Client: The target is bacterial tRNA-specific adenosine deaminase.

Target sequence: MQKALQQRNREINSKKRQTSPYDQQFMHEALEFAREAAYAGEVPVGCVIVKDGAIIGVGRNRSIEDNDPSAHAEVIAIRQASQALENYRLTGCTLYVTLEPCAMCAGLIAHARISRVVYGARDEKTGAYGGAFDLQSTAKLNHRVQVDAGVCAKESAALLTAFFGEKRHA

Starting minibinder: HPETPVERAARLSAQFIPVLRREYLRALRAASGGDPRRQRRKALSEFRTRVRVVLRALRFFAAAN

This is the structural model for those sequences.
């Protein structure tokens, strides 16, 4: 009984540490791009990429606007960050995204050598970092990405719920 | 001594702003096919918002360091 309480307290404290002021601040910036996507009629997913405290890539879902099934927030942000660094390897970068990346984006994140991914809402249907499956545990990738989940998860999930609820209500 | 974290963040931000500017200019050229005035206003608004986000993040980082 006492050991179970100590384990639960460690888990709670670990999750609080994952919500540091920097991570929350950058996830709030990604949420603004997610809201921009919703306004444009796109699935409300936003992304920012940070290196050494600087935003060097931003993106939102543009799949409908661009007629491009790969135009996810992560893809747009990664392309911008690569241009800013003049390098397709984004070492030392953290990617903040409002929804758990799918298999396509998780594969791209590994190719880009991104050091850390922080995501908001879990995606049980298509998430590749544990939601639907875990790409890093099922494939021998040359690069492992540190993944931190659940930063601003409520706000991220609320945007998705409102977006898909609006379609049902209409 | 190497540049400070704040100086490095400022330099990286300066590298990214031209990327945003190129996106803005491309959006202006694309507007020729539709309602050019509305699309120009949208492209400018998006550019200003994105630059504001970059500058706000840098100011937050600078205040914390």
């Amino acid at each position: 009984m006492q050991k179970a309480l100590q384990q639960r307290n460690r888990e709670i404290n670990s999750k609080k540490r994952q919500t540091s002021p920097y991570d929350q601040q950058f996830m709030h910036e990604a949420l603004e791009f997610a809201r921009e996507a919703a306004y444009a009629g796109e699935v409300p997913v936003g992304c920012v990429i940070v290196k050494d405290g600087a935003i060097i890539g931003v993106g939102r879902n543009r799949s409908i606007e661009d007629n491009d099934p790969s135009a996810h927030a992560e893809v747009i942000a990664i392309r911008q960050a690569s241009q800013a660094l003049e390098n397709y390897r984004l070492t030392g970068c953290t990617l903040y995204v409002t929804l758990e990346p799918c298999a396509m984006c998780a594969g791209l994140i590994a190719h880009a050598r991104i050091s850390r991914v922080v995501y908001g809402a879990r995606d049980e249907k298509t998430g590749a970092y544990g939601g639907a499956f875990d790409l890093q545990s099922t494939a021998k990738l040359n690069h492992r990405v540190q993944v931190d989940a659940g930063v601003c998860a409520k706000e991220s999930a609320a945007l998705l719920t409102a977006f898909f609820g609006e379609k049902r209500h209409a | 001594h190497p540049e400070t974290p704040v100086e490095r963040a400022a330099r990286l931000s300066a590298q990214f702003i031209p990327v945003l500017r190129r996106e803005y200019l491309r959006a202006l050229r694309a507007a020729s096919g539709g309602d050019p005035r509305r699309q120009r206003r949208k492209a400018l608004s998006e550019f200003r918002t994105r630059v504001r986000v970059v500058l706000r993040a840098l100011r937050f980082f600078a205040a914390a360091n």

Consultant: All structures and effects of sequence changes here are computed predictions, not measurements.

Client: The first mutant has p.Glu46Arg, p.Val53Phe and p.Phe61Gly. In binder helix 2, Glu46 sits near target Glu36, Val53 against target Glu29 and Phe33, and Phe61 against target Tyr22 and Gly53. Is it a worse binder than the start?

Consultant: Yes, it is predicted to bind far worse. No reliable pose emerges. Glycine removes an aromatic contact and tends to loosen helices, which may contribute.

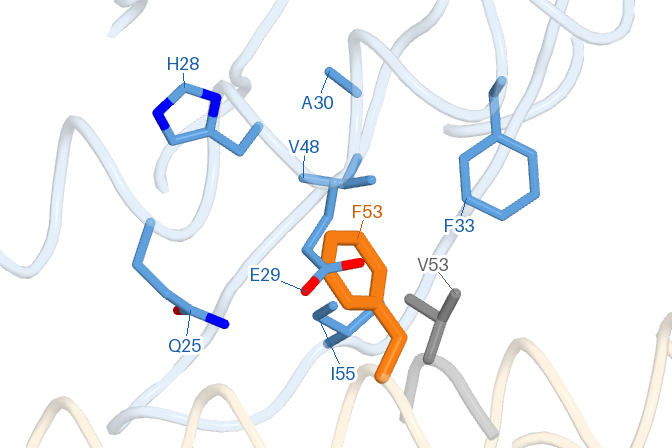
Binder p.Val53Phe is overlaid on the earlier pose near target Glu29 and Phe33, with the old side chain gray, the new orange and target residues blue. The close-ups each come from a single predicted structure, whose polar contacts are dashed; a bond that most other predictions lack is treated as absent in the text.

Client: Binder Pro5 grazes target Asp52, Leu12 rests on target Lys51, Asp52 and Ala54, and Glu23 hydrogen-bonds to target Gln80. Tell me whether p.Pro5Gly, p.Leu12Trp and p.Glu23Leu leave binding better or worse.

Consultant: Far worse, by prediction, with no dependable placement. Tryptophan may be too bulky here, and leucine cannot supply glutamate's hydrogen bond.

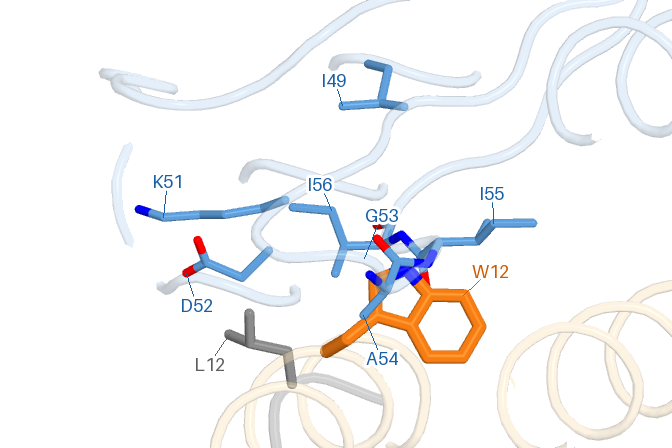
Binder p.Leu12Trp is overlaid on the earlier pose near target Lys51, Asp52 and Ala54.

Client: Binder Phe16 nestles against target Ile55 through Val58, Gln80 and Ala84. Leu20 brushes target Val58 and Gln80, and Phe60 meets target Pro21, Tyr22 and Gln25. Is weaker binding predicted with p.Phe16Tyr, p.Leu20Val and p.Phe60Leu?

Consultant: Yes, much weaker binding is predicted. The pose is too uncertain for contacts to show which swap is responsible.

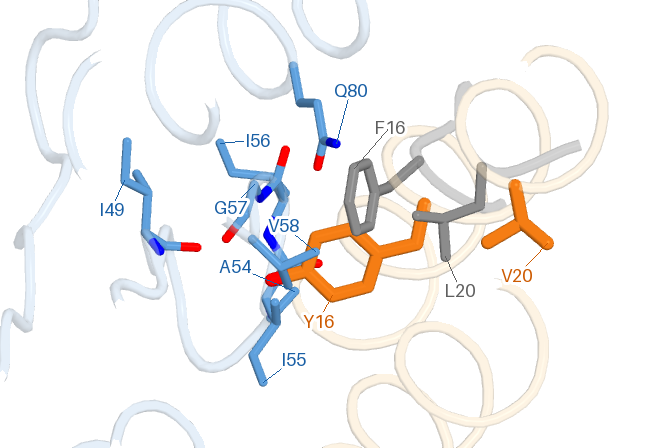
Binder p.Phe16Tyr and p.Leu20Val are overlaid on the earlier pose near target Val58 and Gln80.

Client: Besides Phe16 in its niche, binder Ser13 skims target Ala54, and Val54 touches target Ile55. We are choosing what to keep, so should p.Ser13Glu, p.Phe16Lys and p.Val54Asp give worse predicted binding?

Consultant: Yes, far worse than the start in the prediction. No clear complex forms, plausibly because charges replace hydrophobic groups against a largely nonpolar strand.

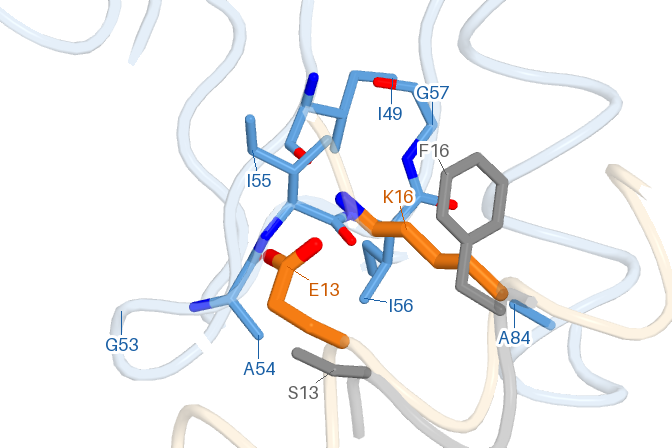
Binder p.Phe16Lys and p.Ser13Glu are overlaid on the earlier pose near target Ala54, Ile55 and Ile56.

Client: What's the outcome of p.Phe16Thr, p.Val53Tyr and p.Phe61Tyr? The old residues touch the target around Ile55, Phe33 and Tyr22, respectively.

Consultant: A large predicted reduction, with the binder's position unresolved. Threonine probably fills too little of the ring's space, though either tyrosine could also crowd its site.

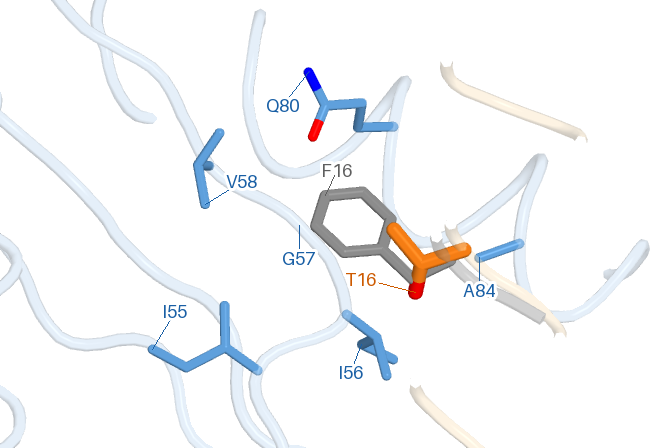
Binder p.Phe16Thr appears with target Ile55 through Val58, Gln80 and Ala84.

Client: Binder Leu12 and Phe16 lie along the target's Lys51 to Val58 stretch, while Arg56 forms salt bridges with target Glu29 and Glu32. Do p.Leu12Trp, p.Phe16Val and p.Arg56Tyr render the binder less effective?

Consultant: Yes, it is modelled as far less effective, so the start remains the current lead. Without a trustworthy pose, I can only suspect the lost ring and charge pairing, or tryptophan's bulk.

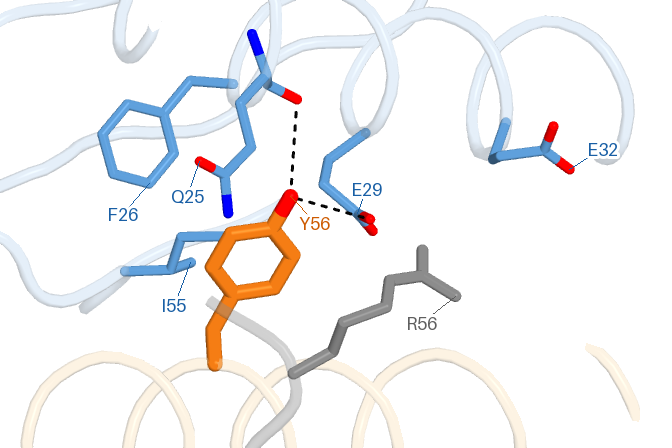
Binder p.Arg56Tyr appears with target Glu29 and Glu32.

Client: Binder Leu12 contacts target Lys51, Asp52 and Ala54, Phe16 fills its niche, and Glu46 neighbors target Glu36. Is the binder worse after p.Leu12Asn, p.Phe16Tyr and p.Glu46Leu?

Consultant: No, it is predicted to bind far better, and all three swaps pass into the current lead. Binder Asn12 hydrogen-bonds to the backbone of target Lys51. Tyr16 keeps the ring's packing and adds hydrogen bonds to target Gln80 and the target's Val58 backbone. Leu46 only grazes target Glu36, and binder Val54 loses contact with target Ile55.

The likely gain comes from satisfying the target's backbone groups while keeping the niche filled. No swap is isolated, though, and Tyr16 also appears in an earlier mutant that fares badly.

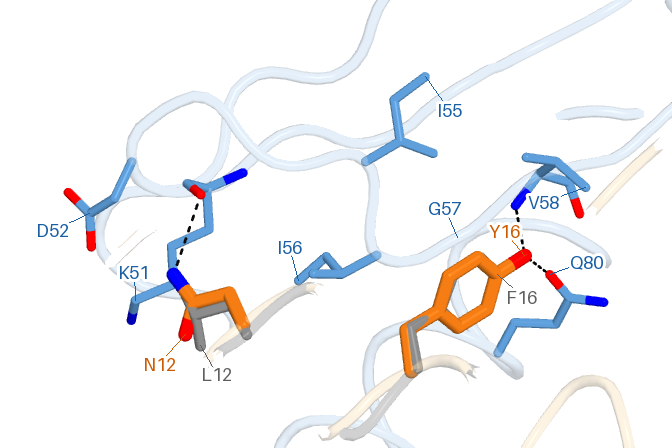
Binder p.Phe16Tyr and p.Leu12Asn appear with target Lys51, Val58 and Gln80.

Client: Binder Asn12 and Tyr16 now make those hydrogen bonds, and Val53 still meets target Glu29 and Phe33. Tell me whether p.Asn12Phe, p.Tyr16Ile and p.Val53Phe leave binding better or worse than the current lead.

Consultant: Far worse, as computed, and no pose is convincing. The new side chains cannot make those bonds, and an aromatic ring may again overfill position 53.

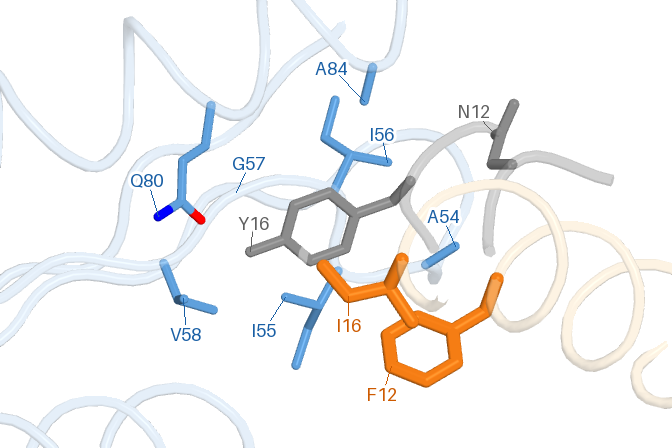
Binder p.Tyr16Ile and p.Asn12Phe appear with target Ala54, Val58 and Gln80.

Client: Binder Arg22 brushes target Gln83, Phe61 leans on target Tyr22 and Gly53, and Asn65 hydrogen-bonds to that tyrosine. Would weaker binding be expected from p.Arg22Gln, p.Phe61Leu and p.Asn65Ser?

Consultant: Yes, far weaker binding is expected. The placement is unclear, but the smaller side chains at 61 and 65 may fall short of target Tyr22.

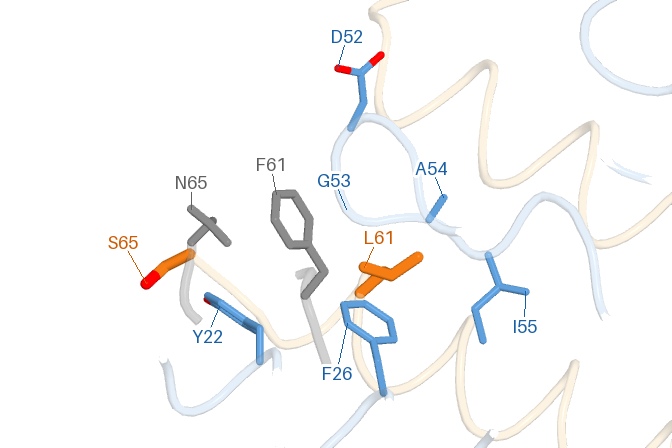
Binder p.Phe61Leu and p.Asn65Ser appear with target Tyr22 and Gly53.

Client: Binder Glu23 touches and hydrogen-bonds to target Gln80, Ala57 meets target Ile55, and Phe60 covers target Tyr22 and Gln25. For our selection, should a mutant with p.Glu23Asp, p.Ala57Ser and p.Phe60Met bind worse?

Consultant: No, it is expected to bind about like the current lead, which stays. Binder Asp23 keeps the hydrogen bond, Ser57 still meets target Ile55, and Met60 retains target Gln25 but not Tyr22. Similar chemistry seems to suffice at 23 and 57, and the ring at 60 looks dispensable.

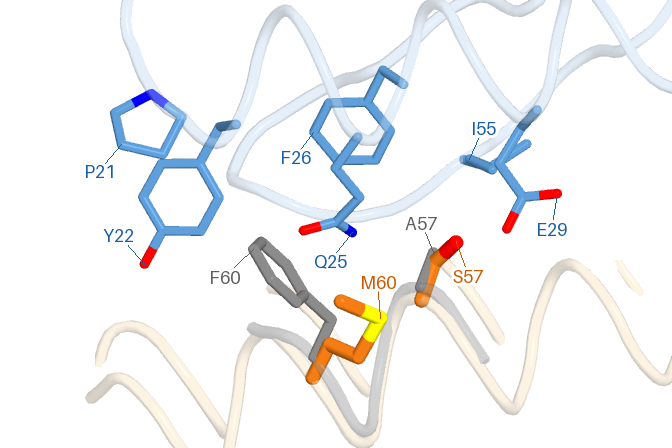
Binder p.Ala57Ser and p.Phe60Met appear with target Tyr22, Gln25 and Ile55.

Client: Binder Arg50 lies on target Phe33 and Val58 and pairs with target Glu36, though near target Arg60. Leu46 skims that glutamate, and Phe60 touches target Tyr22 and Gln25. What's the outcome of p.Leu46Ile, p.Arg50Phe and p.Phe60Leu?

Consultant: A large reduction in predicted binding, with no settled pose. Arginine offers both packing and a salt bridge, and phenylalanine's inability to supply the latter may matter.

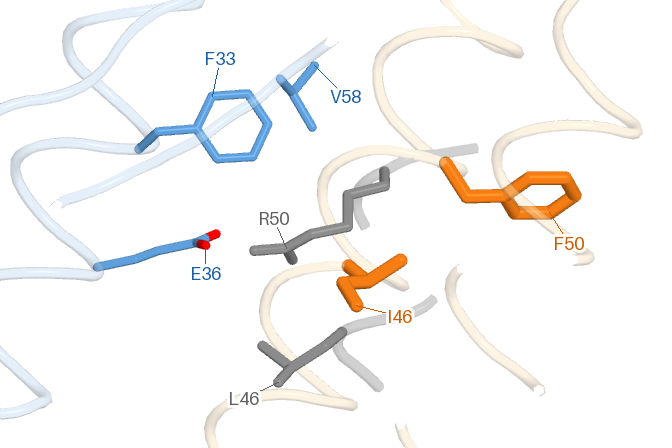
Binder p.Arg50Phe and p.Leu46Ile appear with target Phe33, Glu36 and Val58.

Client: Binder Ser13 grazes target Ala54, Tyr16 bonds to target Val58 and Gln80, and Phe60 meets target Tyr22 and Gln25. Do p.Ser13Met, p.Tyr16Glu and p.Phe60Leu make it less effective?

Consultant: Yes, far less effective in the prediction. The new contacts are uncertain, but glutamate at 16 would trade ring packing for a charge that is probably costly to bury.

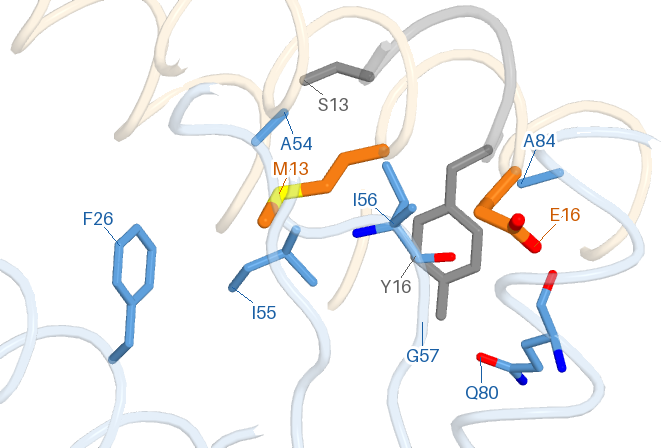
Binder p.Tyr16Glu and p.Ser13Met are overlaid on the earlier pose near target Ala54, Ile55 and Gln80.

Client: Binder Arg22 and Leu46 lightly touch target Gln83 and Glu36, respectively, and Ala64 rests on target Tyr22. Is the binder worse after p.Arg22Tyr, p.Leu46Asp and p.Ala64Gly?

Consultant: Yes, it is predicted to bind far worse and lacks a credible pose. Those modest contacts hardly explain it, although aspartate and glycine could both destabilize helix 2.

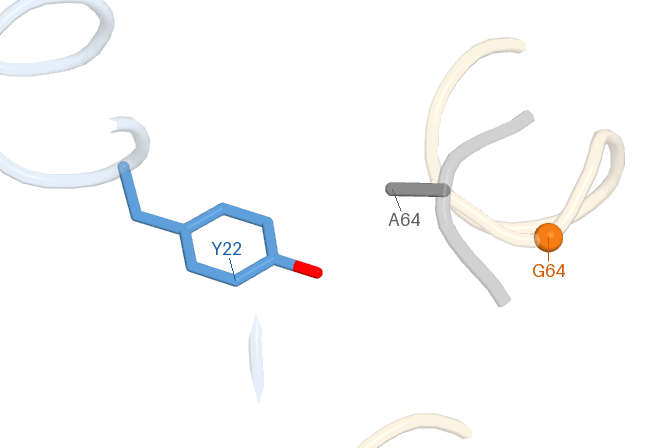
Binder p.Ala64Gly is overlaid on the earlier pose near target Tyr22.

Client: Binder Lys42 has no steady partner, Phe60 touches target Tyr22 and Gln25, and Ala64 shares that tyrosine. Tell me whether p.Lys42Ser, p.Phe60Asn and p.Ala64Gly leave binding better or worse.

Consultant: Far worse, as modelled, with no reliable arrangement. Glycine at 64 recurs and may fray the helix end, but its effect is not isolated.

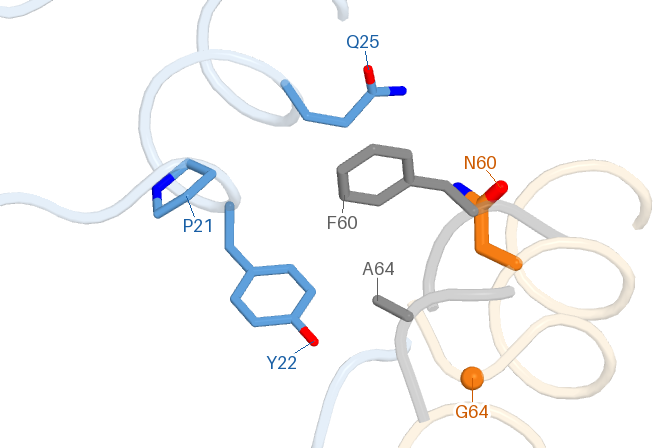
Binder p.Phe60Asn and p.Ala64Gly are overlaid on the earlier pose near target Pro21, Tyr22 and Gln25.

Client: Binder Arg8 rests against target Asp52, Asn12 bonds to the target's Lys51 backbone, and Glu23 to target Gln80. Would weaker binding be expected with p.Arg8Leu, p.Asn12Gln and p.Glu23Asp?

Consultant: Yes, much weaker binding is predicted, and the pose is unresolved. Since Asp23 is tolerated in another mutant, suspicion falls on losing the positive charge beside target Asp52, or on glutamine's extra length.

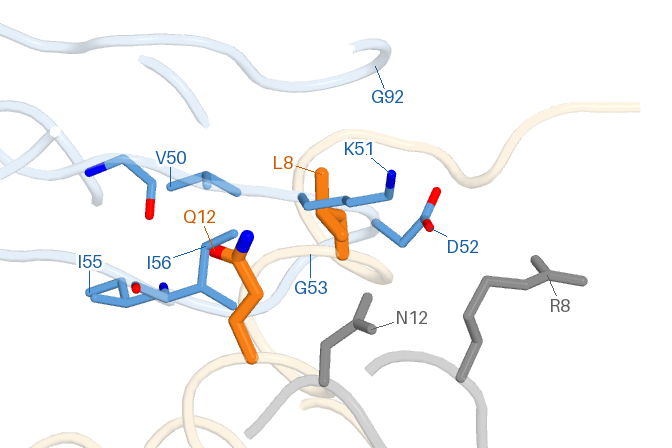
Binder p.Asn12Gln and p.Arg8Leu are overlaid on the earlier pose near target Lys51 and Asp52.

Client: Binder Asn12 holds the target's Lys51 backbone, Arg50 pairs with target Glu36, and Arg56 with target Glu29 and Glu32. In deciding what to keep, should we expect worse binding from p.Asn12Asp, p.Arg50Met and p.Arg56His?

Consultant: Yes, it is expected to be far worse than the current lead. No dependable pose appears. Methionine and mostly neutral histidine probably leave the target's acidic helix without charge partners.

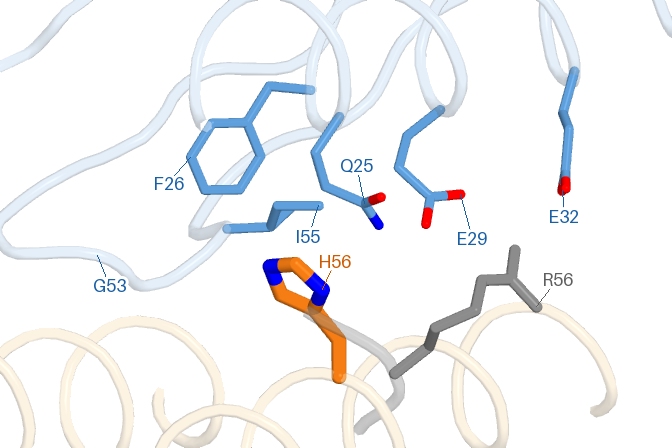
Binder p.Arg56His is overlaid on the earlier pose near target Glu29 and Glu32.

Client: Binder Gln15 skims target Ala84 and Leu85, Leu46 grazes target Glu36, and Phe60 meets target Tyr22 and Gln25. What's the outcome of p.Gln15Lys, p.Leu46Glu and p.Phe60Asn?

Consultant: A predicted improvement, making this the current lead. Binder Lys15 just reaches target Ala84, and Asn60 rests on target Gln25. The restored Glu46 touches target Glu36 despite their like charges, and forms salt bridges with target Arg60 and Arg62. Binder Lys42 now pairs with target Glu65, though near target Arg60, and Val54 regains target Ile55. Meanwhile, binder Glu23 loses target Gln80, and Ala64 loses target Tyr22.

The new salt bridges may outweigh those losses. The start has Glu46 without them, however, so its value seems to depend on the surrounding sequence.

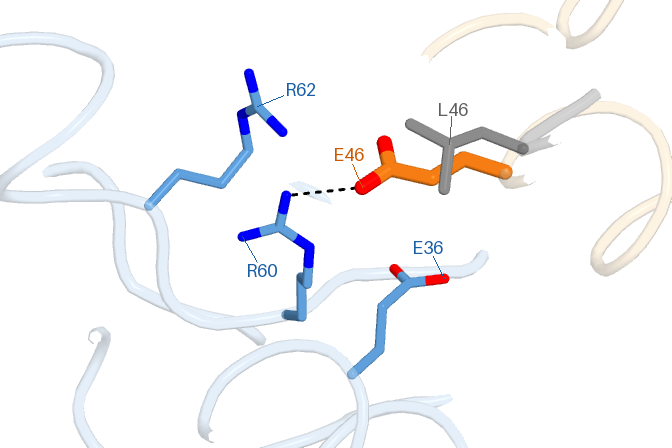
Binder p.Leu46Glu appears with target Glu36, Arg60 and Arg62.

Client: Which design is best overall?

Consultant: That last mutant, which has a confidently modelled interface and is predicted to bind far better than the start. It carries p.Leu12Asn, p.Gln15Lys, p.Phe16Tyr and p.Phe60Asn, with position 46 back to glutamate.

Its sequence: HPETPVERAARNSAKYIPVLRREYLRALRAASGGDPRRQRRKALSEFRTRVRVVLRALRNFAAAN

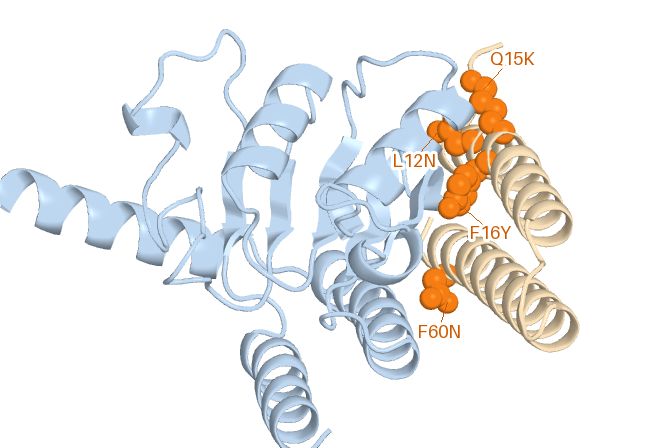
The whole complex shows the target in pale blue and the binder in pale orange, with side chains that differ from the start as orange spheres.

Client: What does this target want from a binder?

Consultant: Since the swaps come in groups, each preference is an inference. On binder helix 1, the predictions favor Tyr16, combining ring packing with hydrogen bonds to target Val58 and Gln80. They also favor short, neutral Asn12 for the target's Lys51 backbone, Arg8 for target Asp52, and nonpolar Val19 against target Gln80, Gln83 and Ala84.

On helix 2, they favor complementary charges: Lys42 for target Glu65, Glu46 for target Arg60 and Arg62, Arg50 for target Glu36, and Arg56 for target Glu29 and Glu32. Compact side chains at 53, 54 and 57 fit against target Phe33 and Ile55, while binder Phe61 and the terminal Asn65 hold target Tyr22. Position 60 need not be aromatic.

The predictions disfavor binders with a nonaromatic residue at 16, aromatic bulk at 12 or 53, glycine at 61 or 64, or the arginines removed from 8, 50 or 56.